The binder, a nanobody, covers a largely helical surface on a DUF982 domain-containing protein from an unclassified Mesorhizobium. This surface presents tyrosine rings and aliphatic side chains alongside polar and charged residues.

Target sequence: MSGFHSFSAPVAILWSRGTAHIGDVERALEEMQSWVRDKGLSPAIEAAYPICYGAIADTPSSTVEEARAAFIEAAKEAKVYREG

Starting nanobody: DVQLQASGGGSVQAGGSLRLSCVASQNISDFPTLGWYRQVPGSQRERVALIFVDYIEYAGSVEGRFTISRDNAKNSIYLQMNNLKPEDSAVYYCRAQGPREYWGQGTQVTVSS

All structures and binding outcomes here come from computation, and none is measured. Residues are numbered sequentially along each chain, not by an antibody scheme. Each round modifies the baseline, the best design up to that point, and is compared with it.

## Round 1: position 33

For predicted binding to the target, threonine 33 to glutamine is harmful. In the starting design, Thr33 of the binder's first binding loop, CDR1, only grazes target Glu46. The variant cannot be placed reliably on the target, so its contacts offer no explanation. The baseline is unchanged.

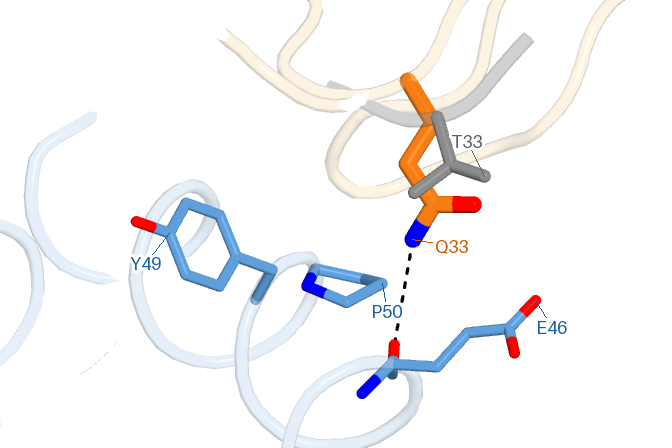
Threonine 33 to glutamine, with the old side chain in gray, the new one in orange and target Glu46, Tyr49 and Pro50 in blue. These views use one predicted model apiece and draw its polar contacts as dashes; the text counts only contacts that most of the models share.

## Round 2: position 50

The computed verdict on leucine 50 to arginine is weaker binding. Binder Leu50, in CDR2, rests against target Leu41, whereas the arginine variant has no dependable bound structure. A charged side chain is probably a poor partner for that nonpolar residue, and the substitution is dropped.

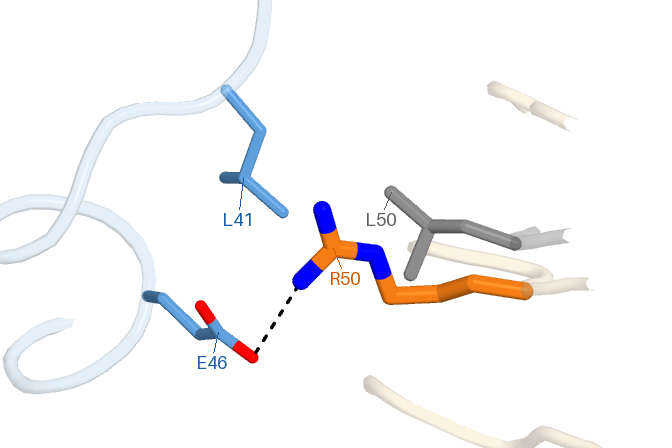
Leucine 50 to arginine, with target Leu41 and Glu46.

## Round 3: positions 32 and 54

When proline 32 to tyrosine and aspartate 54 to serine are introduced together, predicted binding holds steady. In CDR1, Tyr32 keeps the proline's contacts with target Tyr49 and Tyr53 and adds target Pro50. In CDR2, Ser54 loses the aspartate's faint contact with target Gln33, and Leu50 leaves target Leu41. Gains and losses may cancel, and neither substitution is kept.

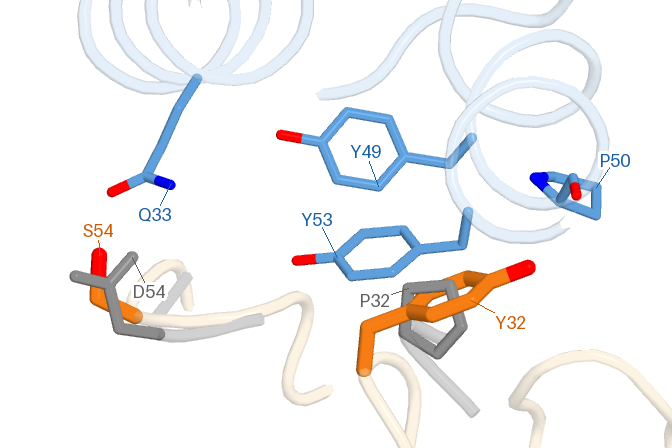
Proline 32 to tyrosine and aspartate 54 to serine, with target Gln33, Tyr49, Pro50 and Tyr53.

## Round 4: position 50

For modelled binding, leucine 50 to phenylalanine is beneficial. The ring meets target Leu41 as the leucine does, and binder Tyr55 gains a contact with target Arg37. A broader nonpolar side chain may cover target Leu41 more fully. Phe50 joins the baseline.

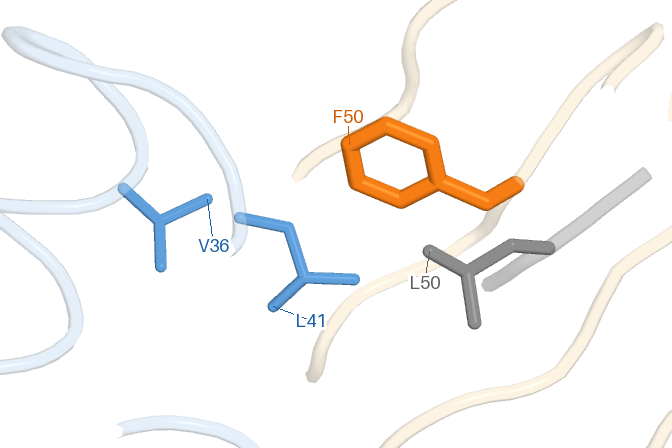
Leucine 50 to phenylalanine, with target Val36 and Leu41.

## Round 5: position 53

The verdict on valine 53 to tyrosine is much weaker predicted binding. Binder Val53, in CDR2, lies against target Gln33 and Tyr49, but with tyrosine the nanobody's placement becomes uncertain. The large ring may not fit where the compact valine does. Valine stays.

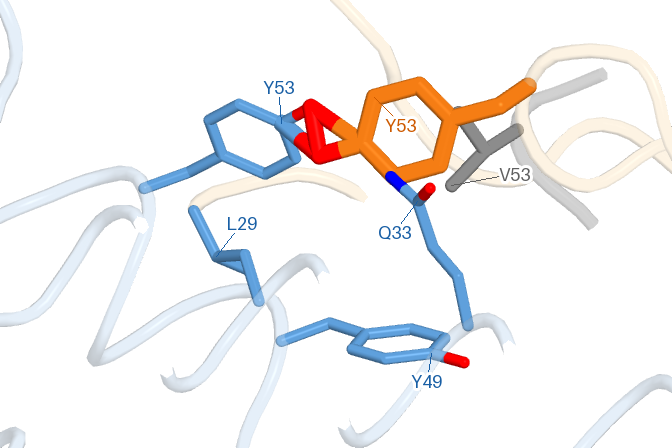
Valine 53 to tyrosine, with target Leu29, Gln33, Tyr49 and Tyr53.

## Round 6: position 50

When phenylalanine 50 to histidine enters the baseline, predicted binding declines sharply. Binder Phe50 contacts target Leu41, and no trustworthy complex emerges with histidine. Together with the arginine result, this suggests that the position needs hydrophobicity, which a polar ring supplies poorly. Phenylalanine is retained.

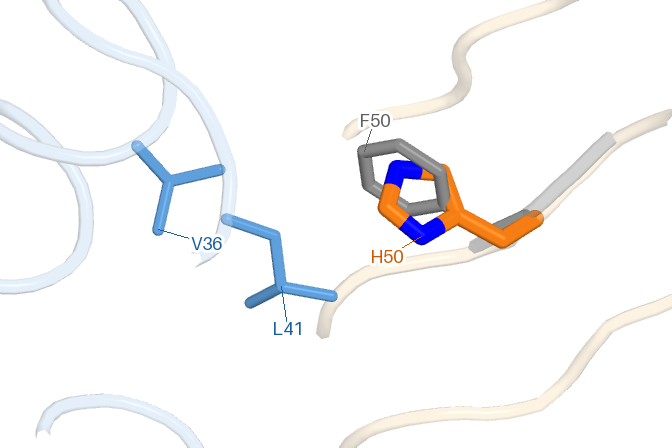
Phenylalanine 50 to histidine, overlaid on the baseline pose, with target Val36 and Leu41.

## Round 7: position 52

For computed binding, phenylalanine 52 to glutamate is very harmful. Phe52, in the binder's CDR2, nestles among target Gln33, Val36, Leu41, Ile45 and Tyr49. Glutamate would remove the ring and put a charge into these mostly nonpolar surroundings, a likely reason why the variant has no well-defined binding mode. It is discarded.

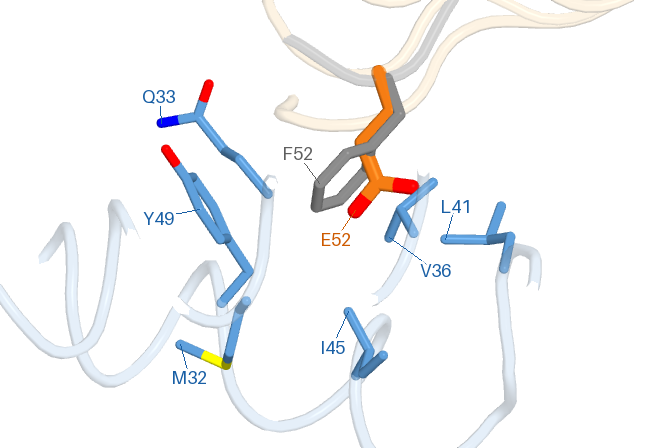
Phenylalanine 52 to glutamate, overlaid on the baseline pose, with target Met32, Gln33, Val36, Leu41, Ile45 and Tyr49.

## Round 8: position 55

The prediction for tyrosine 55 to leucine is weaker binding. Binder Tyr55, in CDR2, lies on target Val36 and Arg37, while the leucine's contacts cannot be assigned with confidence. A shorter, branched side chain may cover this surface less well than a flat ring. Tyrosine remains.

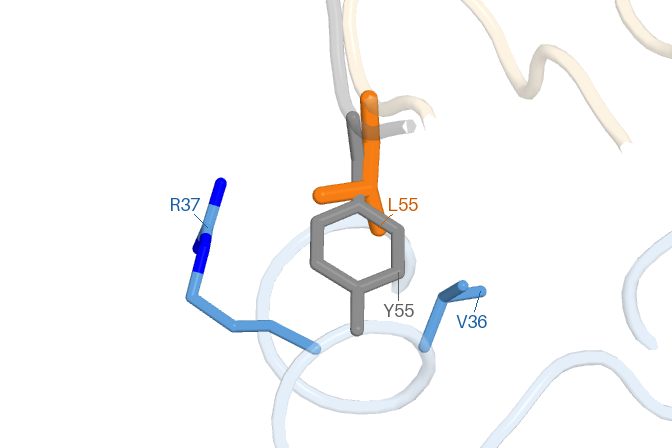
Tyrosine 55 to leucine, with target Val36 and Arg37.

## Round 9: positions 32 and 99

When proline 32 to tyrosine and proline 99 to phenylalanine are introduced together, predicted binding improves greatly. In the baseline, binder Pro32 touches target Tyr49 and Pro50, and binder Pro99, in CDR3, touches that same target proline. Afterwards, Tyr32 lies against target Tyr49 and Tyr53, and Phe99 reaches target Tyr53, Ile56 and Ala57.

The nanobody also shifts on the target. Its framework residue Arg47 forms a salt bridge with target Glu46, and its Asp54 forms another with target Arg37. Binder Tyr55 trades target Arg37 for Gly40, while binder Phe52 gives up target Gln33 and Ile45.

Wider aromatic packing and the new charge pairs plausibly both contribute. Neither substitution can take the credit alone, since the earlier test of Tyr32 involves a different partner substitution and baseline. Both are carried forward.

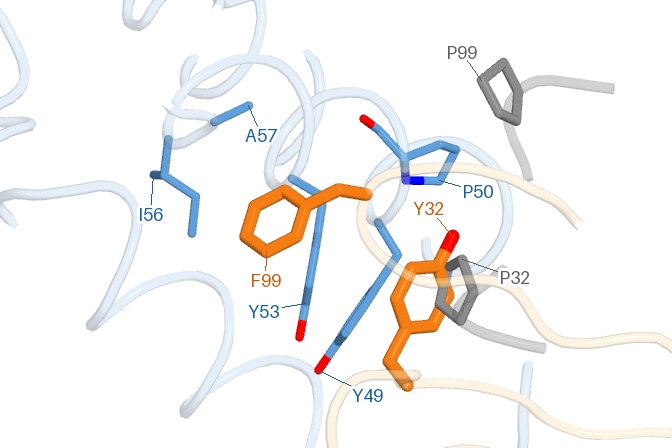
Proline 32 to tyrosine and proline 99 to phenylalanine, with target Tyr49, Pro50, Tyr53, Ile56 and Ala57.

## Round 10: position 32

For predicted binding, tyrosine 32 to leucine is strongly detrimental. Binder Tyr32 sits against the rings of target Tyr49 and Tyr53, and the leucine variant finds no convincing position on the target. Hydrophobicity alone seems insufficient here, perhaps because a ring matches those tyrosines better. The baseline stands.

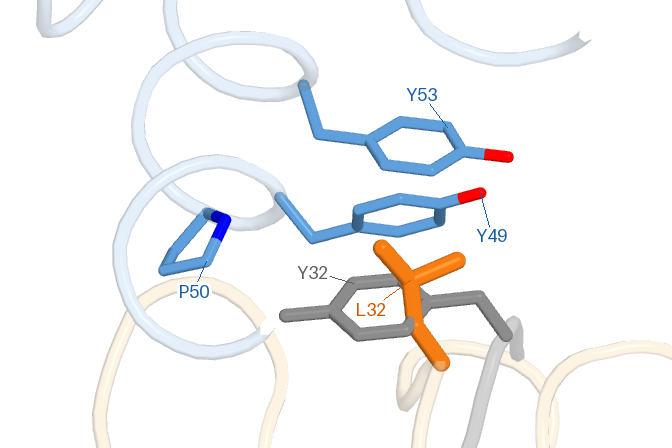
Tyrosine 32 to leucine, with target Tyr49, Pro50 and Tyr53.

## Round 11: position 52

The computed verdict on phenylalanine 52 to leucine is far weaker binding. Binder Phe52 now spans target Val36, Leu41 and Tyr49, whereas the leucine complex is too uncertain to interpret. Because leucine is also nonpolar, the loss suggests that size and shape matter here. Phenylalanine is kept.

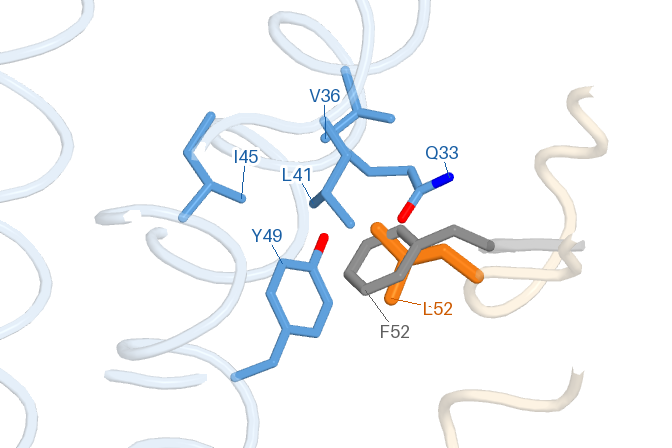
Phenylalanine 52 to leucine, with target Gln33, Val36, Leu41, Ile45 and Tyr49.

## Round 12: position 33

When threonine 33 to glutamine is introduced into the current baseline, predicted binding improves. Binder Thr33 has no consistent target contact, and the longer glutamine just brushes target Leu41 and Glu46. Such light contacts do not fully explain the gain. The same substitution is unfavorable in round 1, so its effect appears to depend on the intervening substitutions or the shifted pose. Gln33 joins the baseline.

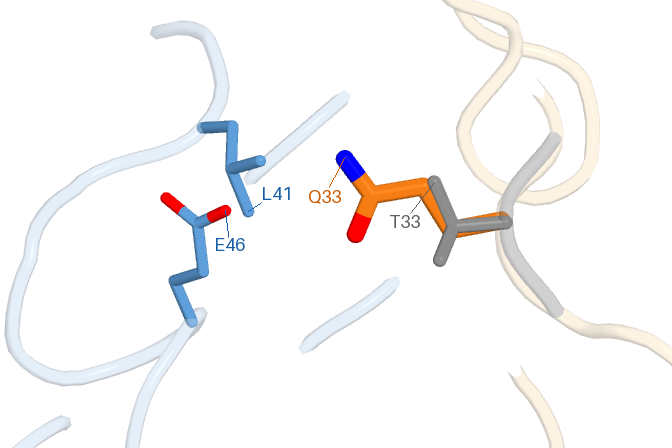
Threonine 33 to glutamine, with target Leu41 and Glu46.

## Round 13: positions 32 and 54

For modelled binding, tyrosine 32 to glutamine combined with aspartate 54 to leucine is very harmful. The pair removes both the ring that meets target Tyr49 and Tyr53 and the carboxylate that pairs with target Arg37, and no reliable complex results. Either loss could be responsible. Neither substitution is adopted.

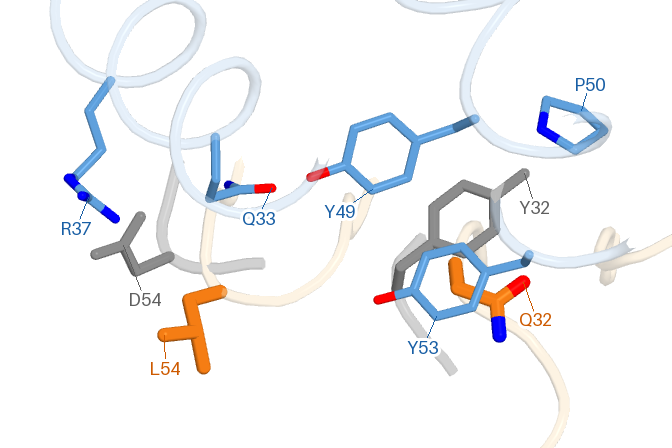
Tyrosine 32 to glutamine and aspartate 54 to leucine, with target Gln33, Arg37, Tyr49, Pro50 and Tyr53.

## Round 14: positions 52 and 53

The verdict on phenylalanine 52 to isoleucine with valine 53 to phenylalanine is much weaker predicted binding. Binder Ile52 keeps target Leu41 and Tyr49 but loses Val36. Binder Phe53 keeps the valine's contact with target Gln33 and adds Tyr49. Moving the ring along by one residue apparently does not replace its original fit, although the two effects cannot be separated. The pair is dropped.

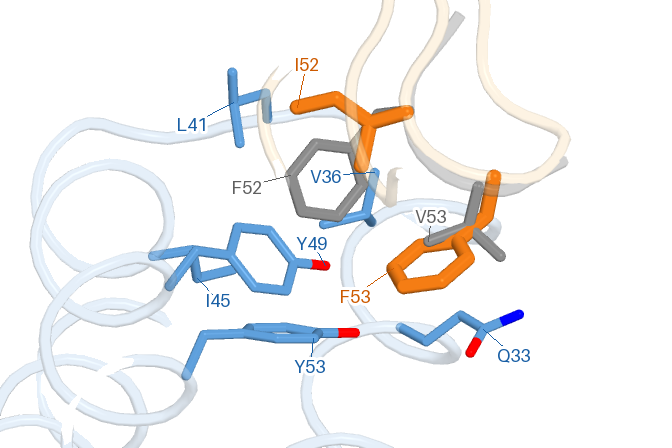
Phenylalanine 52 to isoleucine and valine 53 to phenylalanine, with target Gln33, Val36, Leu41, Ile45, Tyr49 and Tyr53.

## Round 15: position 55

When tyrosine 55 to proline is introduced, computed binding declines. Binder Tyr55 covers target Val36 and Gly40, and proline retains only Val36. Nearby, binder Phe52 exchanges target Val36 for Glu46, and binder Val53 picks up target Val36 and Tyr49. As with leucine at this position, losing the aromatic ring may be the cost, and proline may also reshape the loop. Tyrosine stays.

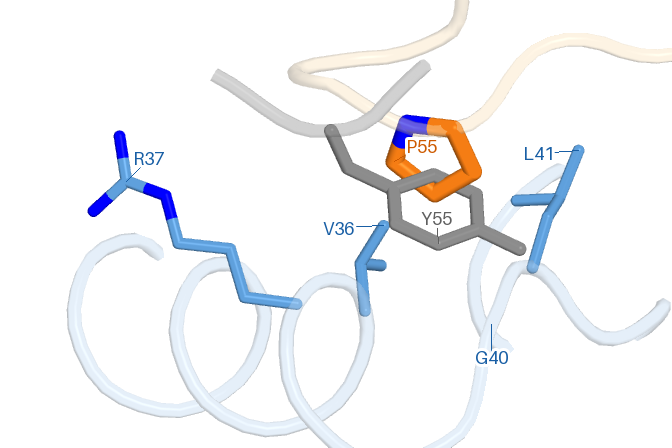
Tyrosine 55 to proline, with target Val36, Arg37, Gly40 and Leu41.

## Round 16: position 32

For predicted binding, tyrosine 32 to aspartate is severely harmful. The packing of binder Tyr32 against target Tyr49 and Tyr53 gives way to an ill-defined complex. A short, charged side chain probably suits these aromatic surfaces poorly, and like leucine it lacks a ring. The baseline is unchanged.

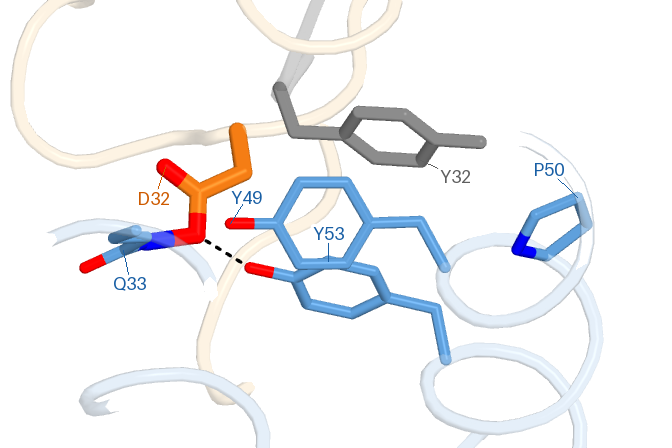
Tyrosine 32 to aspartate, with target Gln33, Tyr49, Pro50 and Tyr53.

## Round 17: position 52

The prediction for phenylalanine 52 to tyrosine is far weaker binding. Only a hydroxyl is added to the ring that contacts target Val36, Leu41 and Tyr49, yet the nanobody can no longer be placed with confidence. The site may lack either the room or a hydrogen-bond partner for that group. Phenylalanine remains.

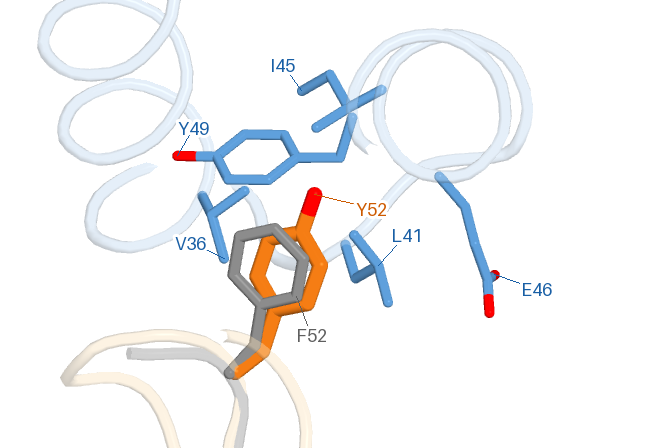
Phenylalanine 52 to tyrosine, overlaid on the baseline pose, with target Val36, Leu41, Ile45, Glu46 and Tyr49.

## Round 18: position 53

When valine 53 to isoleucine is introduced, modelled binding holds steady. Both side chains rest on target Gln33, and the extra carbon finds no new partner. The position seems to accept a slightly larger branched residue, in contrast to the tyrosine tried earlier. The baseline keeps valine.

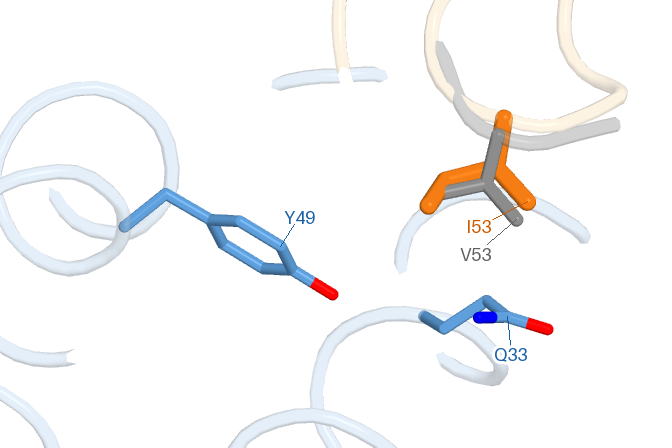
Valine 53 to isoleucine, with target Gln33 and Tyr49.

## Round 19: position 32

For predicted binding, tyrosine 32 to phenylalanine is essentially inconsequential. Phe32 preserves the contacts with target Tyr49 and Tyr53 and adds target Pro50. Binder Phe52 gains target Ile45, binder Val53 gains target Tyr49, and binder Asp54 forms a hydrogen bond to target Gln33, while binder Phe99 loses target Ile56. The result suggests that the ring matters at position 32 and the hydroxyl is dispensable. Tyrosine is retained.

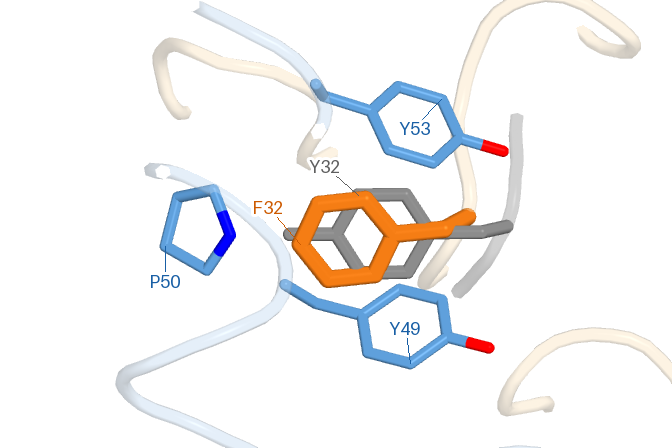
Tyrosine 32 to phenylalanine, with target Tyr49, Pro50 and Tyr53.

## The final design and what the target favors

The best design is the baseline established in round 12. It carries proline 32 to tyrosine, threonine 33 to glutamine, leucine 50 to phenylalanine and proline 99 to phenylalanine. It is predicted to bind far better than the starting nanobody, and its interface is modelled with confidence.

Final nanobody: DVQLQASGGGSVQAGGSLRLSCVASQNISDFYQLGWYRQVPGSQRERVAFIFVDYIEYAGSVEGRFTISRDNAKNSIYLQMNNLKPEDSAVYYCRAQGFREYWGQGTQVTVSS

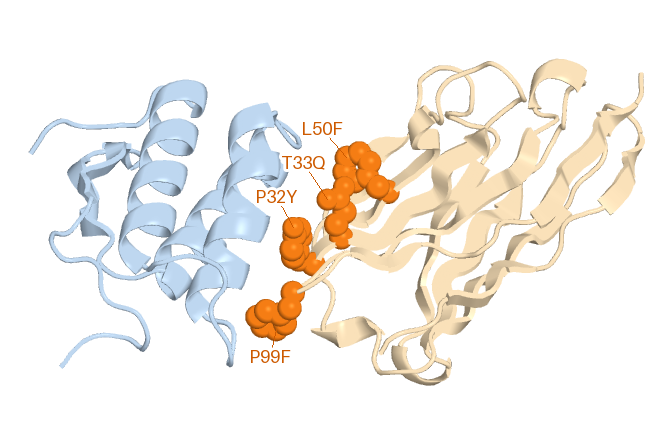
The final complex, with the target in pale blue, the binder in pale orange and side chains that differ from the start as orange spheres.

The predictions favor a binder that lays aromatic rings across two neighboring patches of the target. On the patch formed by target Val36, Gly40, Leu41 and Tyr49, binder position 52 is especially demanding: phenylalanine is preferred, and even leucine or tyrosine is very costly. Binder position 50 favors a large nonpolar residue against target Leu41, and position 55 favors tyrosine over leucine or proline. On the patch running from target Tyr49 through Tyr53 to Ile56 and Ala57, the favored arrangement is tyrosine or phenylalanine at binder position 32 together with phenylalanine at 99, although the latter is never tested alone.

Around these rings, the models favor valine or isoleucine at binder position 53 and, only in the later interface, glutamine at 33. Binder Arg47 and Asp54 complement target Glu46 and Arg37, though the separate value of these salt bridges is not established. The predictions argue against polar or charged side chains at binder positions 50 and 52, a bulky ring at 53, and removal of the aromatic ring at 32, 52 or 55.